# Lecture Notes: A Nanobody Against the Chaperone Modulator CbpM

## The target and its site

The target was the chaperone modulatory protein CbpM from Alphaproteobacteria, in a sequence that may be only one domain of the protein. CbpM proteins are best known as partners of the co-chaperone CbpA.

Target sequence: MKNLEEIVSLVPDLDRSDLERWLHDALIVAVEDHGSPRLDDVQVARVRLICALRYDMEVEEETLPVVLDLIDQLHATRERLFRLSQAVLAQDDEVRAAVLDIMAETRRGR

The binder was a nanobody, a single antibody domain that reaches its target mainly through three loops, CDR1, CDR2 and CDR3. Residues are numbered sequentially along each chain.

Starting binder: QVQLQESGGGLVQPGGSLRLSCAASGRDFVLNNMSWFRQAPGKEREFVAVAPGGYPTAFYADSVQGRFTVSRDDAKNTVYLQMNSLKPEDTAVYYCAIGSLLGDPLDPDYWGQGTQVTVSS

The modelled site lay on helices, in two stretches of the target. One ran from Arg46 to Met57 and offered arginines beside greasy residues such as Leu49 and Ala52. The other ran from Asp72 to Gln86 and mixed His75 and Phe82 with the charged residues Arg78, Glu79 and Arg83.

In the starting model, the binder's CDR1 residues Val30 and Leu31 lay against the first stretch. Pro52 and Tyr55 of CDR2 and Leu101 of CDR3 met target His75. The binder's Phe47, Phe59 and Leu106 gathered around target Phe82, while the backbones of binder Leu102 and Gly103 hydrogen-bonded to target Arg78.

Structures and binding verdicts alike were computed from models of the interface; nothing here was measured. Each mutant was compared with the incumbent, the best design so far.

## p.Asp28Arg

This swap in CDR1 replaced a negative side chain with a positive one. In the starting design, Asp28 had no steady contact with the target. Predicted affinity was essentially unchanged, and the incumbent stayed. Arg28 found no steady partner either, which probably explains why reversing the charge mattered so little.

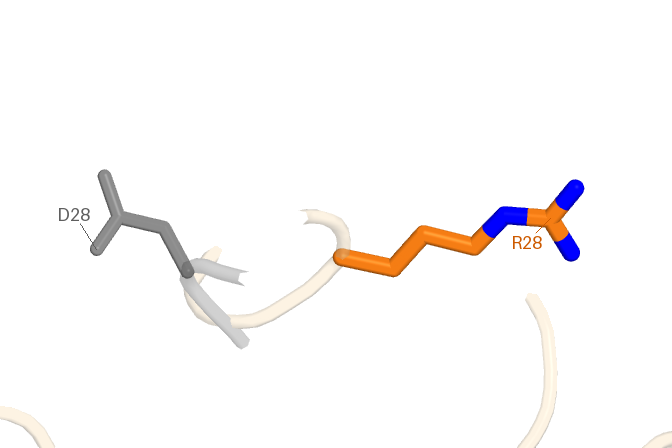
Close-up of p.Asp28Arg, with the old binder laid onto the new pose, the old side chain gray and the new one orange; no target residue is close enough to be drawn. Only one of the repeated predictions is pictured each time, with dashes for its possible hydrogen bonds; only those that persist from model to model count as bonds in the text.

## p.Gly103Arg

Gly103 sat in CDR3, where its backbone hydrogen-bonded to target Arg78. The swap added a long, positive side chain. Predicted affinity held level, so the starting design remained the incumbent. Arg103 kept the same backbone hydrogen bond, and since that bond does not depend on the side chain, its survival may account for the result.

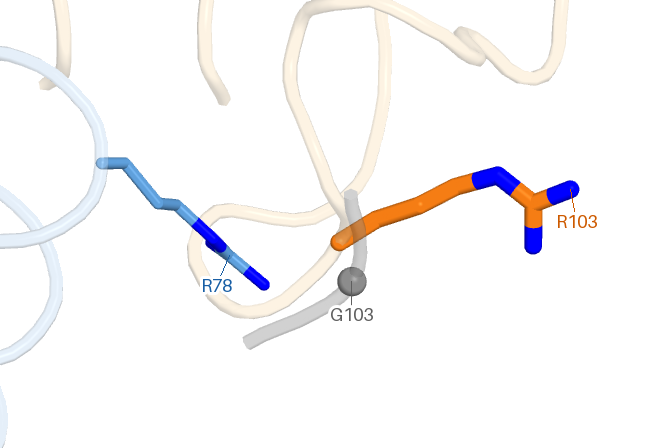
Close-up of p.Gly103Arg, with target residue Arg78 drawn.

## p.Pro56Val/p.Leu101Val

Two swaps came together here. Pro56, in CDR2, made slight contact with target Val42, and Leu101, in CDR3, lay against target His75. The mutant's predicted affinity decreased, and neither swap was kept. Val56 made only slight contacts, with Val42, Arg46 and Asp72. Val101 lost His75 and merely grazed Arg78. Valine's shorter side chain may have reached too little at position 101, but the pair cannot be separated.

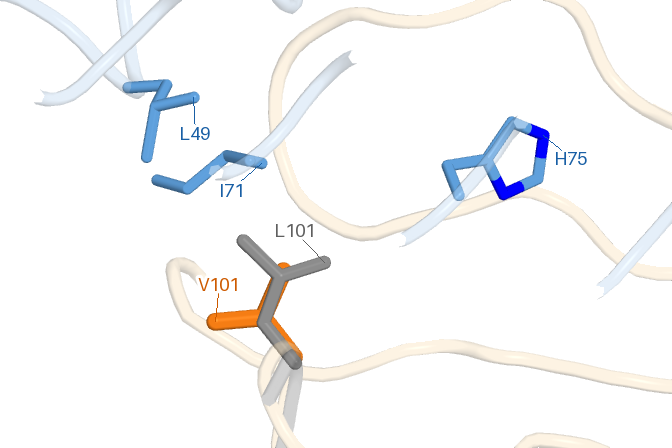
Close-up of p.Leu101Val, with target residues Leu49, Ile71 and His75 drawn.

## p.Leu101Phe

The same CDR3 leucine, still resting on target His75 in the incumbent, was now exchanged for a larger aromatic residue. Predicted affinity increased, and the mutant became the new incumbent. Phe101 settled against target Leu49 and Met57, where its broad, greasy ring probably suited the hydrophobic surroundings.

Contacts changed elsewhere too. Binder Asp28 now formed a salt bridge with target Arg48, and Leu102 packed against Ile71. Two hydrogen bonds to target Arg83, from the backbone of Tyr60 and from Gln65, disappeared.

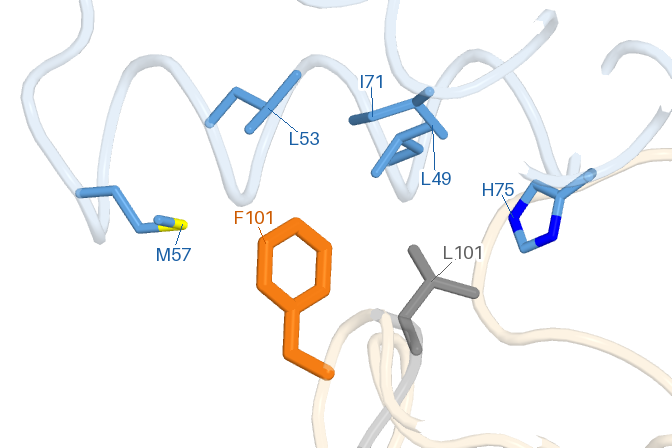
Close-up of p.Leu101Phe, with target residues Leu49, Leu53, Met57, Ile71 and His75 drawn.

## p.Asp28Gly/p.Leu31Glu

Both swaps fell in CDR1. In the new incumbent, Asp28 held its salt bridge with target Arg48, and Leu31 packed against target Leu49. Predicted affinity decreased greatly, so the incumbent stood. The model could not place this mutant reliably, leaving no new contacts to read. Glycine cannot form the salt bridge, and a charged glutamate is a poor match for Leu49; either swap, or both, could have done the damage.

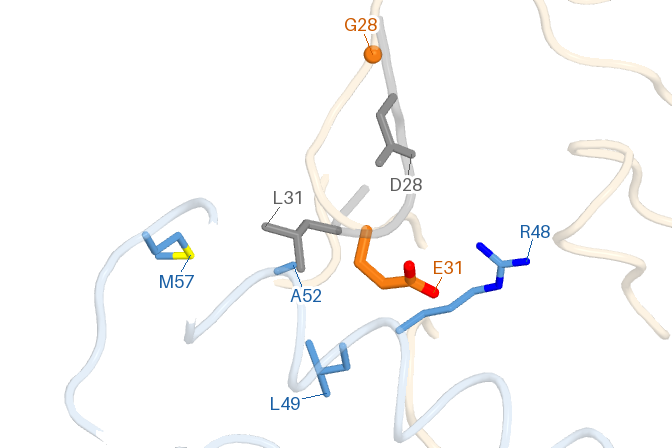
Close-up of p.Asp28Gly/p.Leu31Glu, with target residues Arg48, Leu49, Ala52 and Met57 drawn.

## p.Gly99Asn

Gly99 lay near the start of CDR3 and had no steady contact with the target. The swap gave it a polar side chain. No real change in predicted affinity followed, and the incumbent was retained. Asn99 made no steady contact either, in keeping with a position that seems to lie outside the working interface.

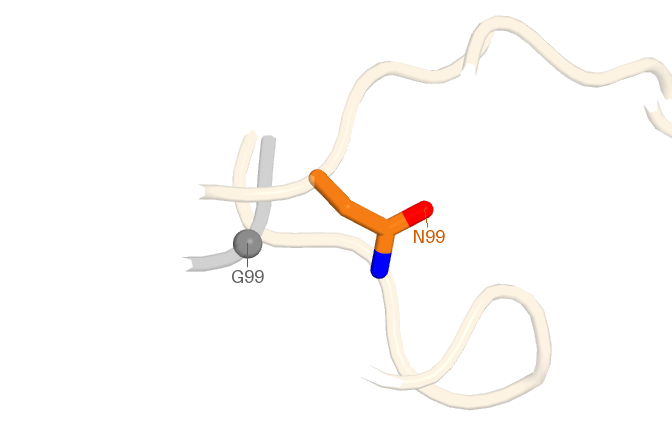
Close-up of p.Gly99Asn; no target residue is close enough to be drawn.

## p.Asp28Arg, with Phe101 in place

This swap had been tried in the starting design, but its setting was now different: Asp28 was paired with target Arg48 through a salt bridge. This time predicted affinity decreased greatly, and Asp28 was kept. The mutant had no dependable modelled pose. The likely reason is charge, since an arginine here would repel Arg48 where aspartate had attracted it.

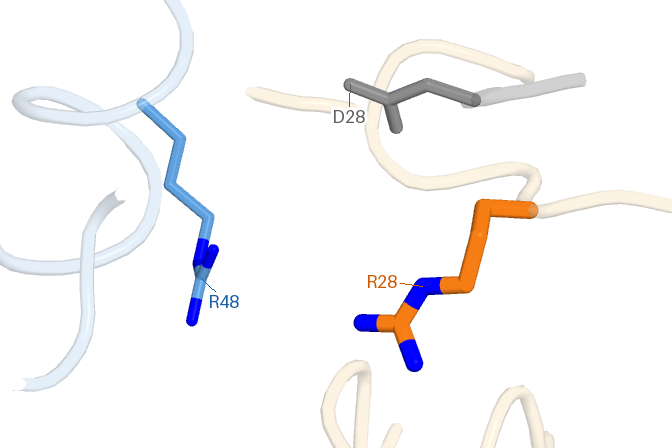
Close-up of p.Asp28Arg, with target residue Arg48 drawn.

## p.Val30Ile/p.Asp104Ser

One swap lay in CDR1 and the other in CDR3. Val30 packed against target Arg48, while Asp104 came only lightly near target Arg78. Together the swaps brought a large decrease in predicted affinity, and neither was carried forward. No trustworthy pose emerged. Losing a negative charge near Arg78 may have hurt, but the old contacts do not fully explain so large an effect, and the two swaps were never tested apart.

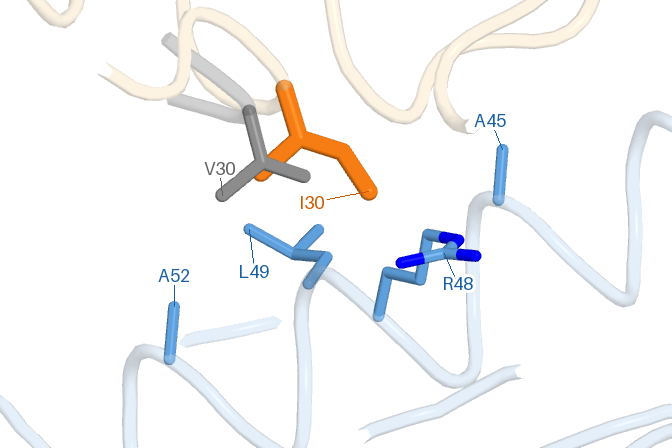
Close-up of p.Val30Ile, with target residues Ala45, Arg48, Leu49 and Ala52 drawn.

## p.Pro52Leu

Pro52, in CDR2, packed against target His75. The swap kept the position hydrophobic but exchanged a compact ring for a longer, more flexible chain. Predicted affinity decreased, and the incumbent kept its proline. Leu52 made only slight contact with His75. Binder Tyr55 gained a hydrogen bond to target Asp72, but the Asp28 salt bridge with Arg48 was lost. As both residues are greasy, shape rather than polarity is the likelier problem.

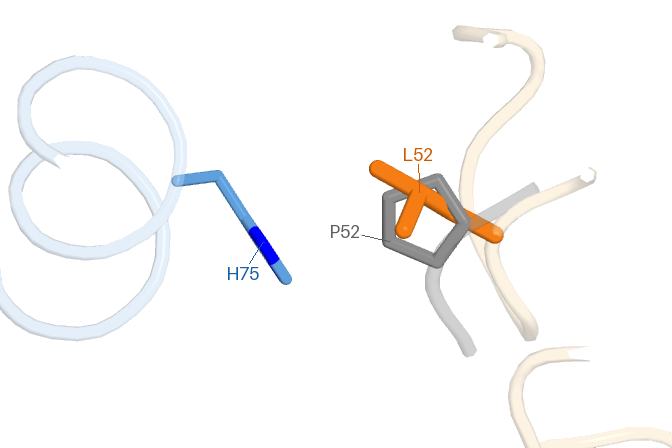
Close-up of p.Pro52Leu, with target residue His75 drawn.

## p.Leu102His

Leu102 did two jobs from CDR3: its side chain packed against target Ile71, and its backbone hydrogen-bonded to target Arg78. The swap put a polar ring in place of the greasy chain. The mutant's predicted affinity decreased greatly, leaving the incumbent in place. Its pose could not be modelled with confidence. Histidine is probably a poorer partner for the hydrophobic Ile71.

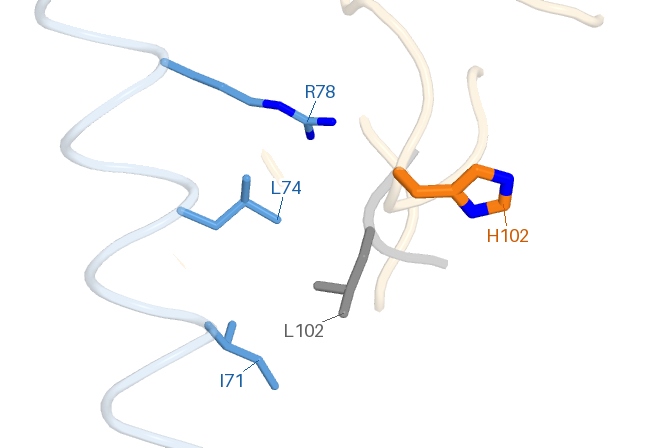
Close-up of p.Leu102His, with target residues Ile71, Leu74 and Arg78 drawn.

## p.Leu102Arg

The same leucine, with the same contacts to target Ile71 and Arg78, was next exchanged for a long, positive residue. Again there was a large decrease in predicted affinity, and Leu102 stayed. This mutant, too, lacked a reliable pose. Arginine would put a charge where the incumbent had a greasy contact, and would do so close to another positive charge, Arg78.

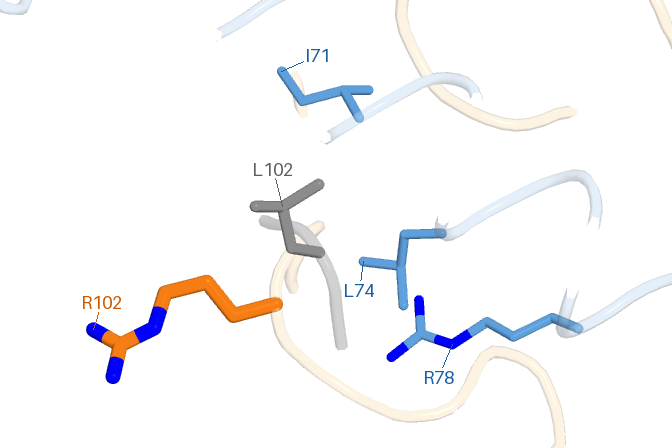
Close-up of p.Leu102Arg, with the mutant laid onto the earlier design's pose and target residues Ile71, Leu74 and Arg78 drawn.

## p.Pro105Phe

Pro105, farther along CDR3, packed against target Arg78. The swap replaced its small ring with a large aromatic one. Predicted affinity decreased greatly, and the proline was kept. With no dependable pose for the mutant, the cause stays uncertain, though the added bulk may not have fitted beside Arg78.

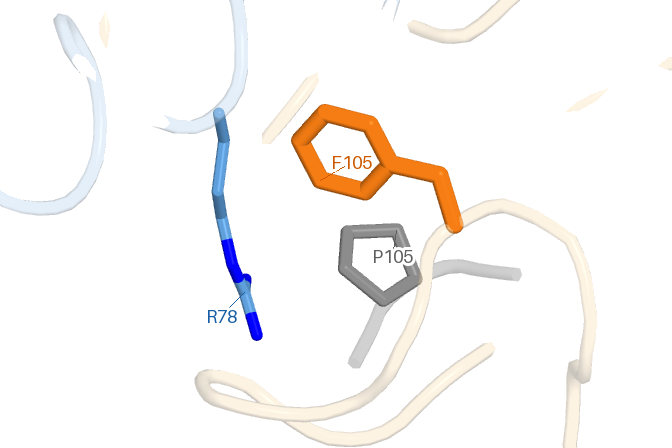
Close-up of p.Pro105Phe, with target residue Arg78 drawn.

## p.Gly103Ala

Here the change was tiny, a single methyl group added to Gly103, whose backbone hydrogen-bonded to target Arg78. Even so, predicted affinity decreased greatly, and the incumbent was unchanged. The model gave no confident placement. The contacts do not explain this result, and size alone is a weak argument, because the much larger arginine had made no difference here in the starting design.

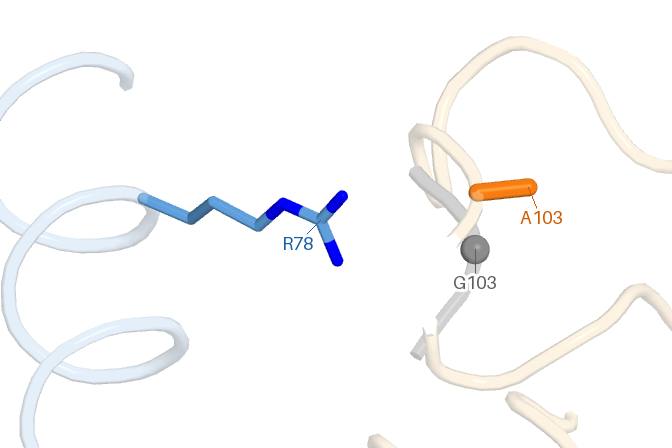
Close-up of p.Gly103Ala, with target residue Arg78 drawn.

## p.Gly103Arg, with Phe101 in place

Arginine then returned to position 103, where the incumbent's glycine still hydrogen-bonded to target Arg78 through its backbone. Predicted affinity decreased, and the glycine stayed. Arg103 preserved that hydrogen bond, and the backbone of Phe101 gained another to Arg78. However, Phe101 lost target Met57 and Leu102 lost Ile71. Those lost greasy contacts are the likely cost; the starting design had neither, which fits the earlier neutral result.

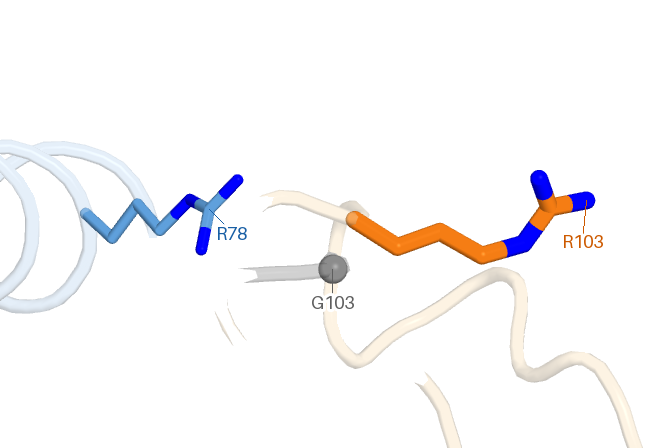
Close-up of p.Gly103Arg, with target residue Arg78 drawn.

## p.Asn33Asp

Asn33, in CDR1, made only slight contact with target His75. The swap altered its size very little but introduced a negative charge. A large decrease in predicted affinity followed, and the incumbent held. No reliable pose was found, and so light an original contact does not explain the scale of the loss.

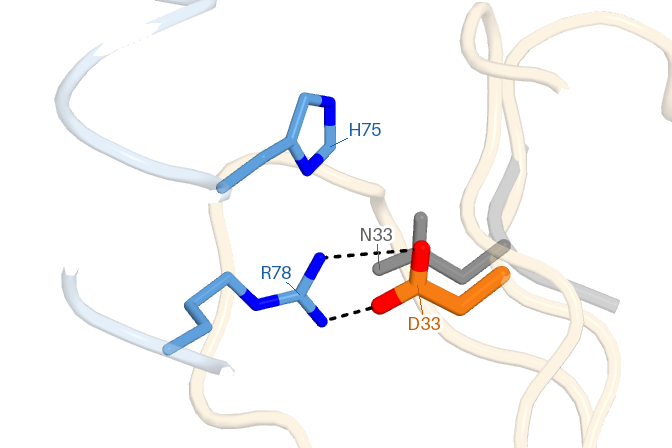
Close-up of p.Asn33Asp, with target residues His75 and Arg78 drawn.

## p.Pro52Gln

Position 52 was tested again, this time with a polar side chain replacing the proline that packed against target His75. Predicted affinity decreased, and Pro52 was retained. Gln52 did form a hydrogen bond to His75, Pro56 packed against Ala45, and the Phe101 backbone gained a hydrogen bond to Arg78. Against these gains, Asp28 and Val30 both lost Arg48, and Phe101 lost Met57. The new polar contacts probably did not repay those losses.

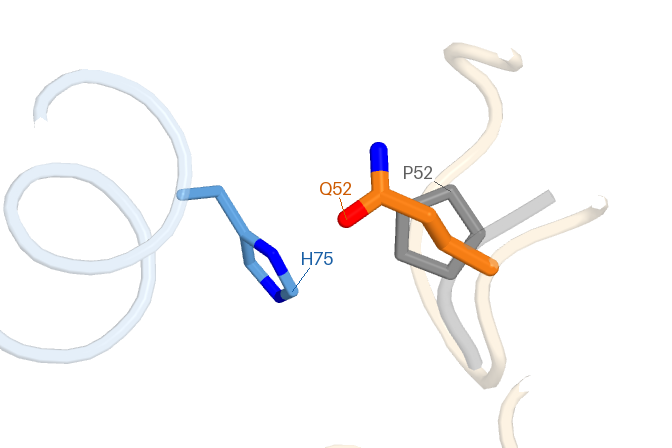
Close-up of p.Pro52Gln, with target residue His75 drawn.

## p.Pro56Val

This swap, seen earlier as half of a pair, was now made alone. In the incumbent, Pro56 packed against target Val42. Predicted affinity decreased, and the proline stayed. Val56 had no steady contact, and the Asp28 salt bridge with Arg48 was lost, although the Tyr60 backbone regained its hydrogen bond to Arg83. Valine is also hydrophobic, so the proline's shape may be what mattered.

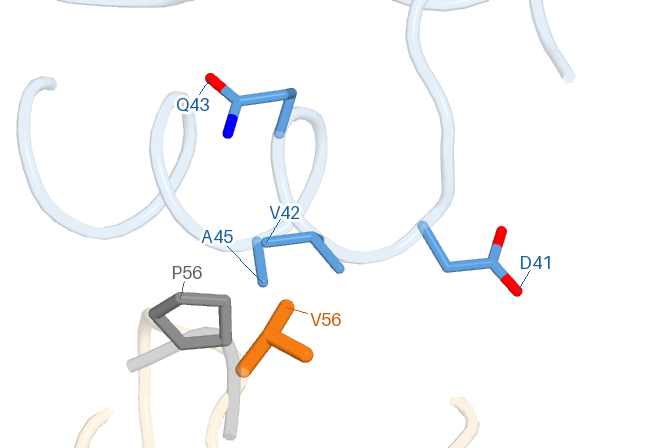
Close-up of p.Pro56Val, with target residues Asp41, Val42, Gln43 and Ala45 drawn.

## p.Gly54Ala/p.Thr57Ser

Both swaps were small and lay in CDR2. Gly54 made slight contact with target Ala45, Arg46 and Leu49, and Thr57 lightly touched target Glu79. Predicted affinity increased greatly, and the double mutant became the incumbent. Ala54 now packed against Ala45 and Leu49, while Ser57 had no steady contact. The added methyl group probably helped by meeting greasy neighbors, but the swaps were not tested apart.

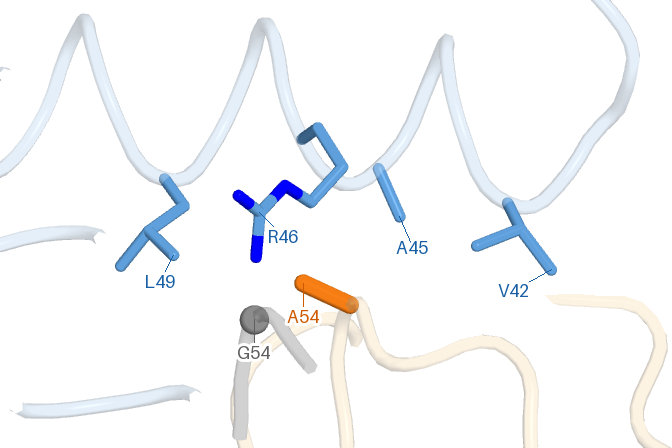
Close-up of p.Gly54Ala, with target residues Val42, Ala45, Arg46 and Leu49 drawn.

## p.Pro52Leu, with Ala54 and Ser57 in place

Leucine was tried once more at position 52, where Pro52 still packed against target His75. Predicted affinity decreased greatly, and the incumbent stood. Leu52 again made only slight contact with His75. Tyr55 gained a hydrogen bond to Asp72, and the Asp62 backbone gained one to Gln86. Yet Asp28 lost its salt bridge with Arg48, and both Val30 and Ala54 lost Ala45. Leucine's different shape probably disturbed the fit of its neighbors.

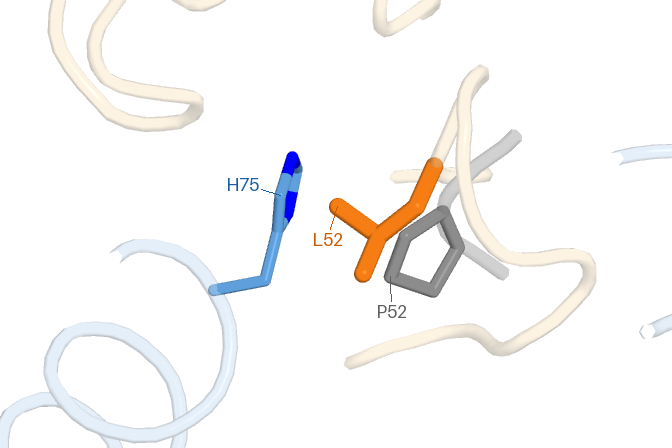
Close-up of p.Pro52Leu, with target residue His75 drawn.

## The final design

The best design carried p.Gly54Ala, p.Thr57Ser and p.Leu101Phe, and its predicted affinity was greatly increased over the starting design.

Final binder: QVQLQESGGGLVQPGGSLRLSCAASGRDFVLNNMSWFRQAPGKEREFVAVAPGAYPSAFYADSVQGRFTVSRDDAKNTVYLQMNSLKPEDTAVYYCAIGSFLGDPLDPDYWGQGTQVTVSS

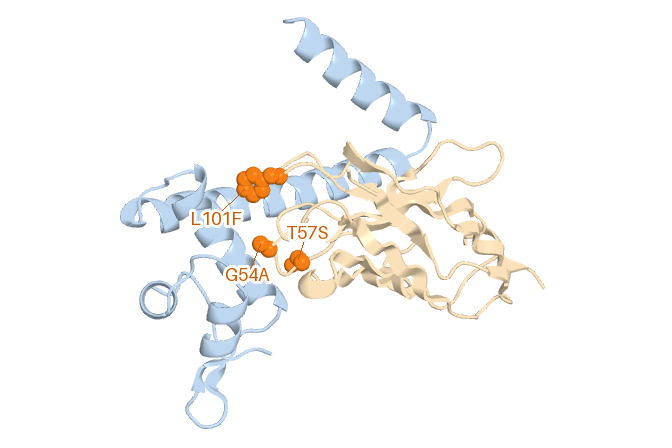
The whole final complex, with the target pale blue, the binder pale orange, and the side chains that differ from the start shown as orange spheres.

## What this target wants from a binder

The predictions favored a binder that lays compact, greasy side chains between the two helical stretches and puts a negative charge beside Arg48.

In CDR3, position 101 favored a large aromatic residue that could reach Leu49 and Met57. Position 102 favored leucine against Ile71; histidine and arginine both fared much worse. Glycine was the safest choice at 103 once Phe101 was in place, though the reason is unclear. Proline was favored over phenylalanine at 105, beside Arg78.

In CDR2, proline at 52 outdid leucine and glutamine against His75, and proline at 56 outdid valine near Val42. Alanine at 54 appeared to suit Ala45 and Leu49, though its benefit was never separated from that of Ser57.

In CDR1, position 28 called for an acidic residue once it could reach Arg48, and a positive one there was costly. Leu31 and Val30 are best left greasy, but with less certainty, since each was changed only alongside another residue. Asn33 did not tolerate a negative charge.

Phe47, Phe59 and Leu106 clustered around Phe82 throughout the design's improvement, but they were never varied, so their importance is inferred from contacts alone. The main things to avoid were positive charge near Arg48, polar or charged groups facing Ile71, and replacements for the CDR2 prolines that lose their compact shape.